A nanobody against the Salegentibacter DUF1059 domain-containing protein

The surface covered by this nanobody, on the DUF1059 domain-containing protein from Salegentibacter, consisted mainly of an exposed strand edge and the helix beside it. All structures and binding effects described here were computed, and however plausible, they remain unmeasured predictions.

Target sequence: MKVYHCRDAGFECKLEIHGDDKEEILRLAEIHALKVHGQEPSDQMREDMERLVRNEKHSPADDVKMNQ

Starting binder sequence: QVQLQESGGGLVQAGGSLTLSCAVSGLTFSNYNMGWFRQAPGKEREFVAAINSRGSITYYTDSVKGRFTISRDNAKNTVFLQMNSLKPEDTAVYYCAAGDARYDLHDLYLGNADYWGQGTQVTVSS

Folding the sequences together gives this model.
Amino acid sequence: MKVYHCRDAGFECKLEIHGDDKEEILRLAEIHALKVHGQEPSDQMREDMERLVRNEKHSPADDVKMNQ
Amino acid sequence: QVQLQESGGGLVQAGGSLTLSCAVSGLTFSNYNMGWFRQAPGKEREFVAAINSRGSITYYTDSVKGRFTISRDNAKNTVFLQMNSLKPEDTAVYYCAAGDARYDLHDLYLGNADYWGQGTQVTVSS
């Protein structure tokens, strides 16, 4: 399960989007930003949003983070 | 004719739990996104939660973060709102809403639903 918080993108917005499919979450986040916040979609906005999608539950199998 | 019938409301102590149900008839339930809204006296109706037709995406307002869970059972034509850790600020009439799944959840988030229930009162006492 993954989550996107609209406020993490810098909006004064209370919306949380939850789902298993990261690509569907990102599509919905872009639509929301356009319709509610007037932000036109861009490659930069998509990249920023991709970094903001987080896992809601960790398990050893889901932990894929690497050292910097 | 389409009917959305909420149930499960009532009086509960702060910190308690309630499960709201909305039974839907007169439409093909699997073609609809479903949502919950609430309205306190003298306030505008506000968005609480929504779930898409397949149940793969949920929206929440952040004031209910971690306390409320929306779910649906398409075999029973029913959408649920599990409300835990209730606060007096959650006191409101809760409305079930249905929007055509050809529109995304964003339209439902904005309150652009095709059908609305009559509401169920939730009262949280201190």

Binder residues T58, Y60 and D62 formed backbone hydrogen bonds with target H18, E16 and K14, respectively. Binder I57 and Y59 covered largely nonpolar side chains of the helix and strand, while CDR3 met the helix around target H32 and K35. Each variant was compared with the parent sequence, the best design at that point.

T58->F, in CDR2, seemed in the prediction to enhance affinity. Phenylalanine kept threonine's backbone hydrogen bond to target H18 and added packing against M1 and H18, a likely source of the gain. Binder H106 also shifted, exchanging contacts with target K35 and V36 for contact with I31 and a hydrogen bond to the L28 backbone. The edit was carried forward.

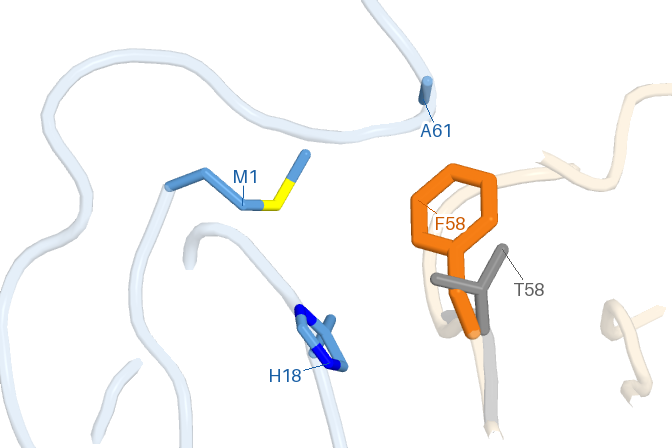
T58->F near target M1 and H18, with the old binder laid onto the new pose, the old side chain gray, the new one orange and target residues blue. Each close-up shows one of several predicted models, with close polar atoms joined by dashes; the text follows the consensus of the predictions, so the two can differ.

F58->W, a larger aromatic at the same position, weakened predicted binding. Where phenylalanine had rested against target M1 and H18, the tryptophan variant could not be placed reliably. Its double ring may have been too bulky, and F58 stayed.

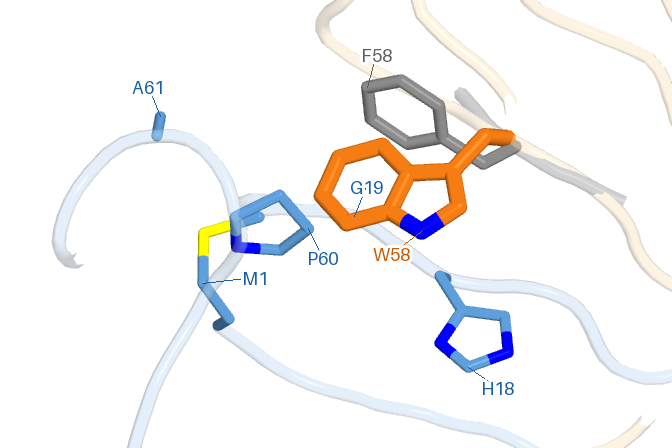
F58->W with target M1, H18 and G19.

With H106->Y in CDR3, computed affinity fell far below that of the parent sequence. Histidine had touched target I31 and H32 and hydrogen-bonded to H32 and the L28 backbone. The variant had no dependable pose, perhaps because the longer tyrosine could not fit the same bonding geometry.

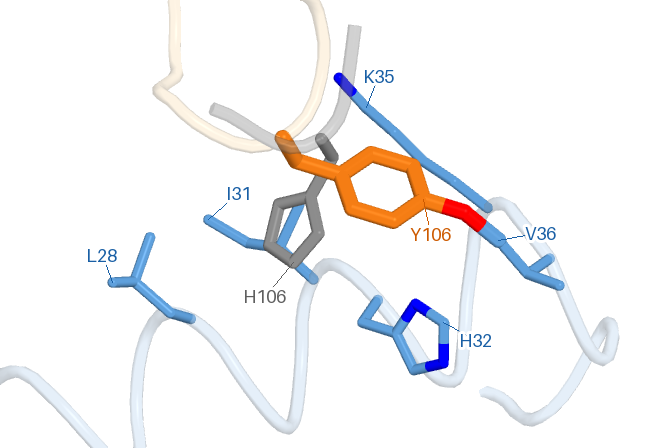
H106->Y with target L28, I31 and H32.

According to the prediction, I57->L in CDR2 made the binder worse at holding the target. Isoleucine had lain against target E24 and L28, whereas the leucine variant's placement was uncertain. Because these side chains differ mainly in branching, shape probably mattered beyond hydrophobicity.

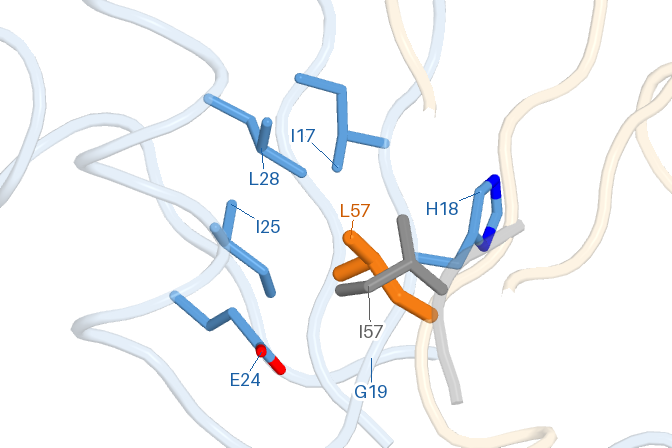
I57->L with target I17, E24 and L28.

What F58->D produced was weaker predicted binding. A short, charged group replaced the ring that had covered target M1 and H18, and no convincing arrangement emerged. Aspartate presumably offered too little nonpolar surface and was costly to remove from water.

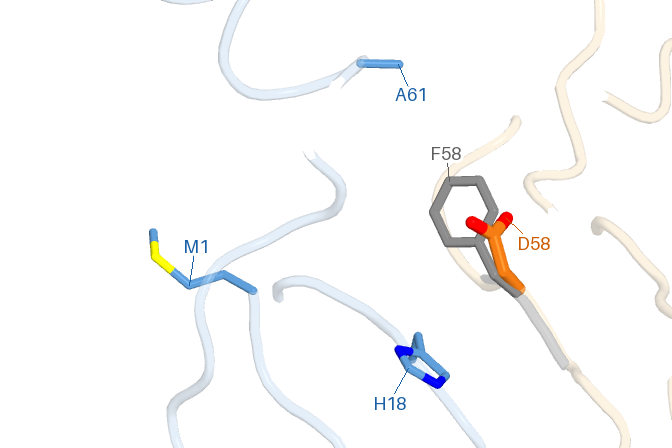
F58->D with target M1 and H18.

Modelled binding went down sharply with L110->W in CDR3. Leucine had only grazed target V36, yet the tryptophan variant lacked a trustworthy pose. So light a contact does not explain the loss, although the large ring may have crowded the loop or the interface.

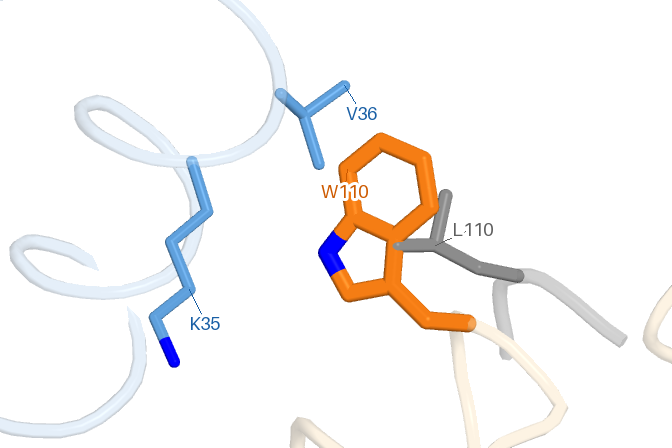
L110->W with target K35 and V36.

Y59->S, in CDR2, appeared to diminish predicted affinity greatly. Tyrosine had covered L15 and I17 on the target strand. Serine, small and polar, probably could not shield these hydrophobic side chains, and the binder's position became uncertain.

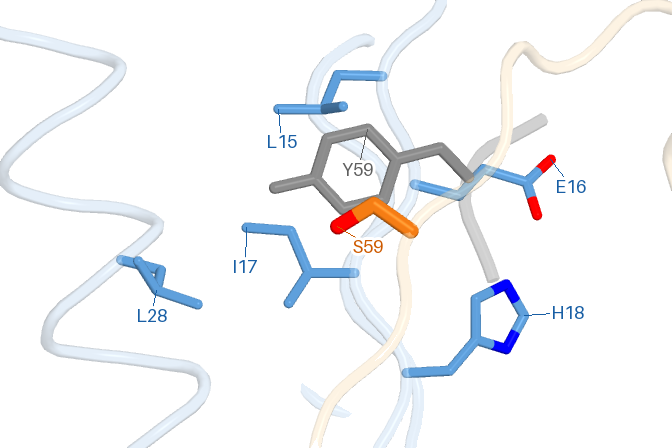
Y59->S with target L15 and I17.

L105->P, in the binder's CDR3, strengthened predicted binding. Leucine had made no consistent target contact, and proline merely brushed target L28. Binder D62 meanwhile lost its packing against target R7, and binder H106 its bond to the L28 backbone. These contacts do not account for the gain, but proline may have stiffened the loop in a useful shape. P105 joined F58 in the parent sequence.

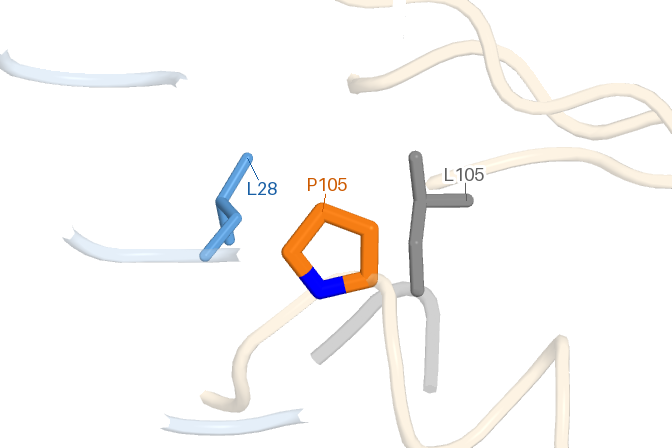
L105->P with target L28.

Relative to this new parent sequence, Y59->V lowered computed affinity. Valine still touched target L15 and I17, though probably with less coverage than the aromatic ring. Elsewhere, binder R54 gained a salt bridge to target E24, while binder D62 approached the like-charged target E16, a possible further cost.

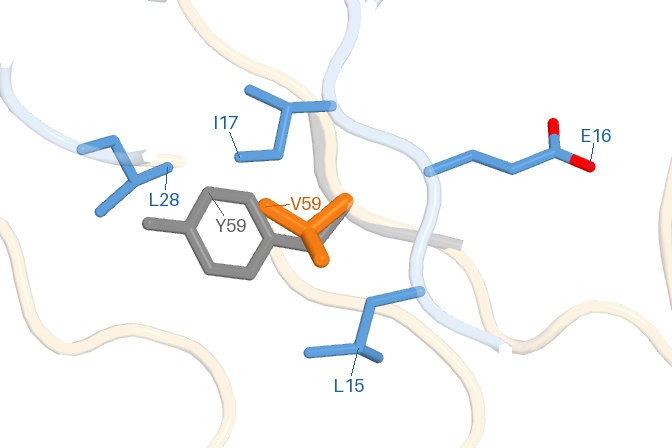
Y59->V with target L15, E16 and I17.

By the prediction, H106->N made the binder far better at holding the target. Asparagine preserved the hydrogen bond and packing with target H32, gave up a contact that histidine had by then regained with K35, and restored the bond to the L28 backbone. Binder L110 also settled against target V36. The compact amide seemed well suited to bridging these polar groups on the helix, and the edit was kept.

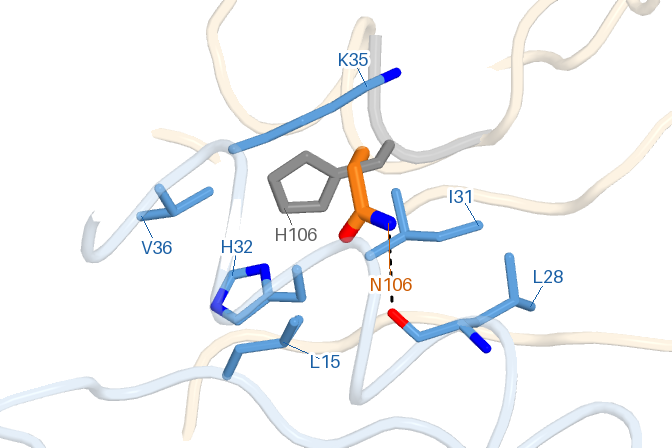
H106->N with target L28, H32, K35 and V36.

N106->L resulted in much weaker modelled binding. Leucine is close to asparagine in size, but its side chain cannot hydrogen-bond to target H32 or the L28 backbone. The variant could not be positioned with confidence, suggesting that filling this space was insufficient.

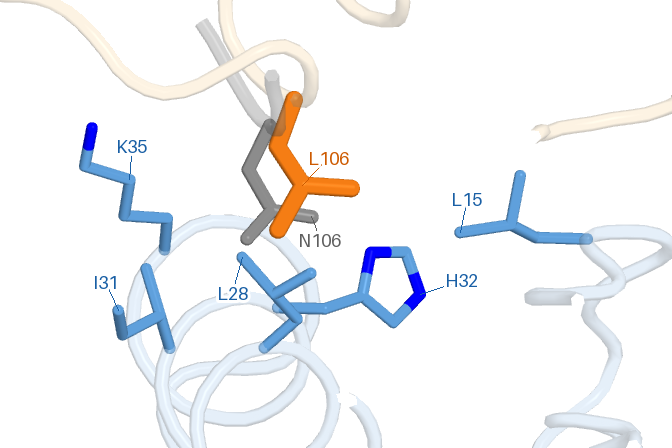
N106->L with target L28 and H32.

With N106->D, predicted binding dropped steeply. Aspartate retained the packing and hydrogen bond with target H32 but lost the bond to the L28 backbone, and binder D104 lost its salt bridge to target K35. A backbone carbonyl needs a donor, which asparagine supplies and charged aspartate lacks. That difference, perhaps with the added charge in an already acidic loop, was the likely cause.

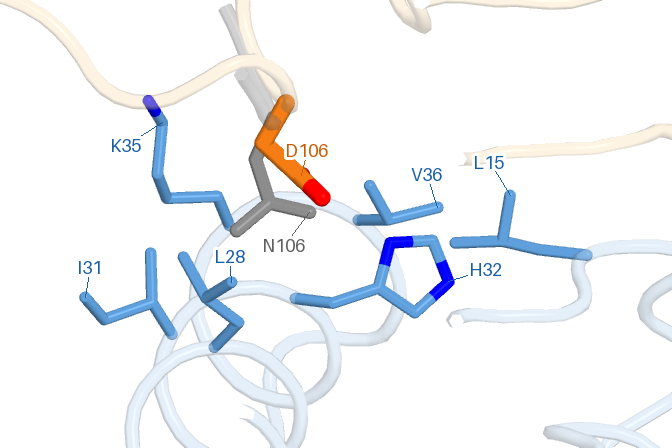
N106->D with target L28, H32 and K35.

I57->F seemed to reduce computed affinity severely. Phenylalanine kept isoleucine's contacts with target E24 and L28 and also reached G19, D21 and I25, while binder D104 moved from target L28 to I31. The wider contact does not itself explain the loss, but the ring may have fitted poorly and disturbed its neighbours.

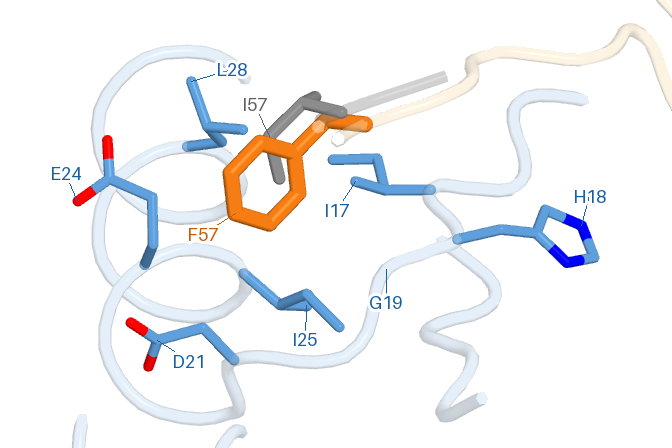
I57->F with target G19, D21, E24, I25 and L28.

I57->P in the binder greatly weakened predicted binding. In place of isoleucine's fit against target E24 and L28, there was no well-defined complex. Proline may have distorted the backbone beside binder F58, where CDR2 paired with the target strand.

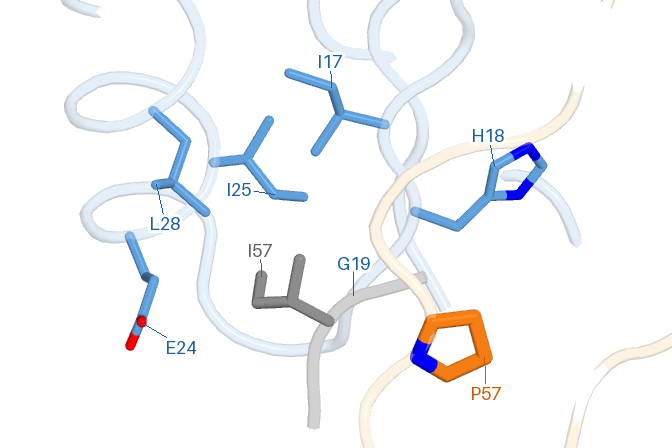
I57->P, laid onto the earlier design's pose, with target H18, E24 and L28.

For Y59->Q, expected affinity was far lower than in the parent sequence. A flexible, polar side chain replaced the ring over target L15 and I17, leaving the binding mode unresolved. Together with serine's large loss and valine's more moderate one, this suggested a need for broad nonpolar surface.

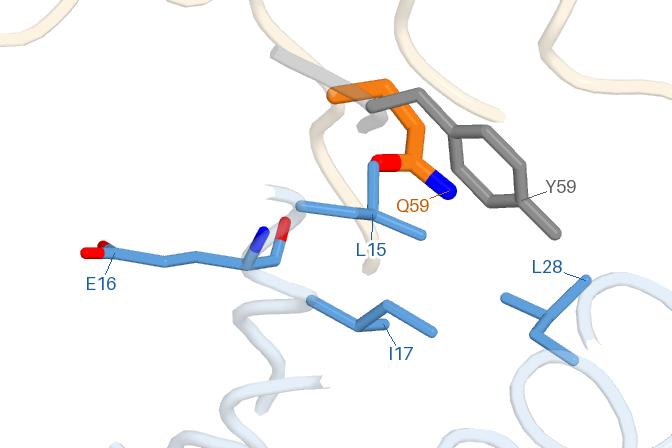
Y59->Q with target L15 and I17.

According to the prediction, Y109->E in CDR3 left the binder much less able to hold the target. Tyrosine had packed against target L15, H32 and V36, whereas glutamate packed only against L15 and hydrogen-bonded to H32. Binder N106 lost its own bond to H32 while gaining contact with target I31. Binder D104 switched its salt bridge from target K35 to R27 and approached the like-charged E24. Glutamate probably both removed useful packing and competed with N106.

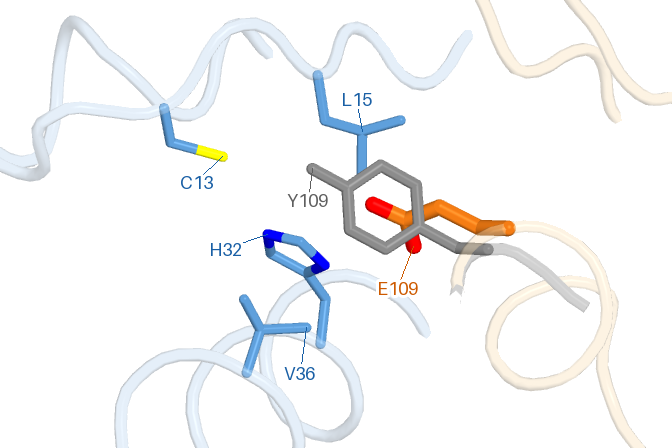
Y109->E with target L15, H32 and V36.

The best design overall combined T58->F, L105->P and H106->N. It was predicted to bind far better than the starting binder, and its interface was modelled with confidence.

Final binder sequence: QVQLQESGGGLVQAGGSLTLSCAVSGLTFSNYNMGWFRQAPGKEREFVAAINSRGSIFYYTDSVKGRFTISRDNAKNTVFLQMNSLKPEDTAVYYCAAGDARYDPNDLYLGNADYWGQGTQVTVSS

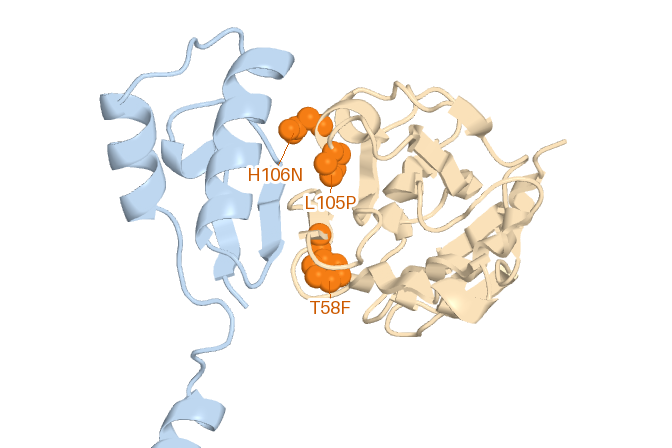
The final complex, with the target pale blue, the binder pale orange and the side chains that differ from the start as orange spheres.

Along the target strand, the predictions favored backbone pairing through binder positions 58, 60 and 62, supported by closely fitted side chains: isoleucine at 57 against target E24 and L28, phenylalanine at 58 against M1 and H18, and tyrosine at 59 over L15 and I17. At the helix, they favored a small neutral amide at binder position 106, bonding to target H32 and the L28 backbone, with proline at 105, tyrosine at 109 and leucine at 110. Salt bridges from binder D62 to target R7, and from binder D104 and D107 to target K35, completed the modelled interface but were not tested directly. The changes to avoid, by these predictions, were extra bulk at binder positions 57, 58, 106 and 110, altered branching or proline at 57, small or polar replacements at 59, a nonpolar side chain at 106, and negative charge at 58, 106 or 109.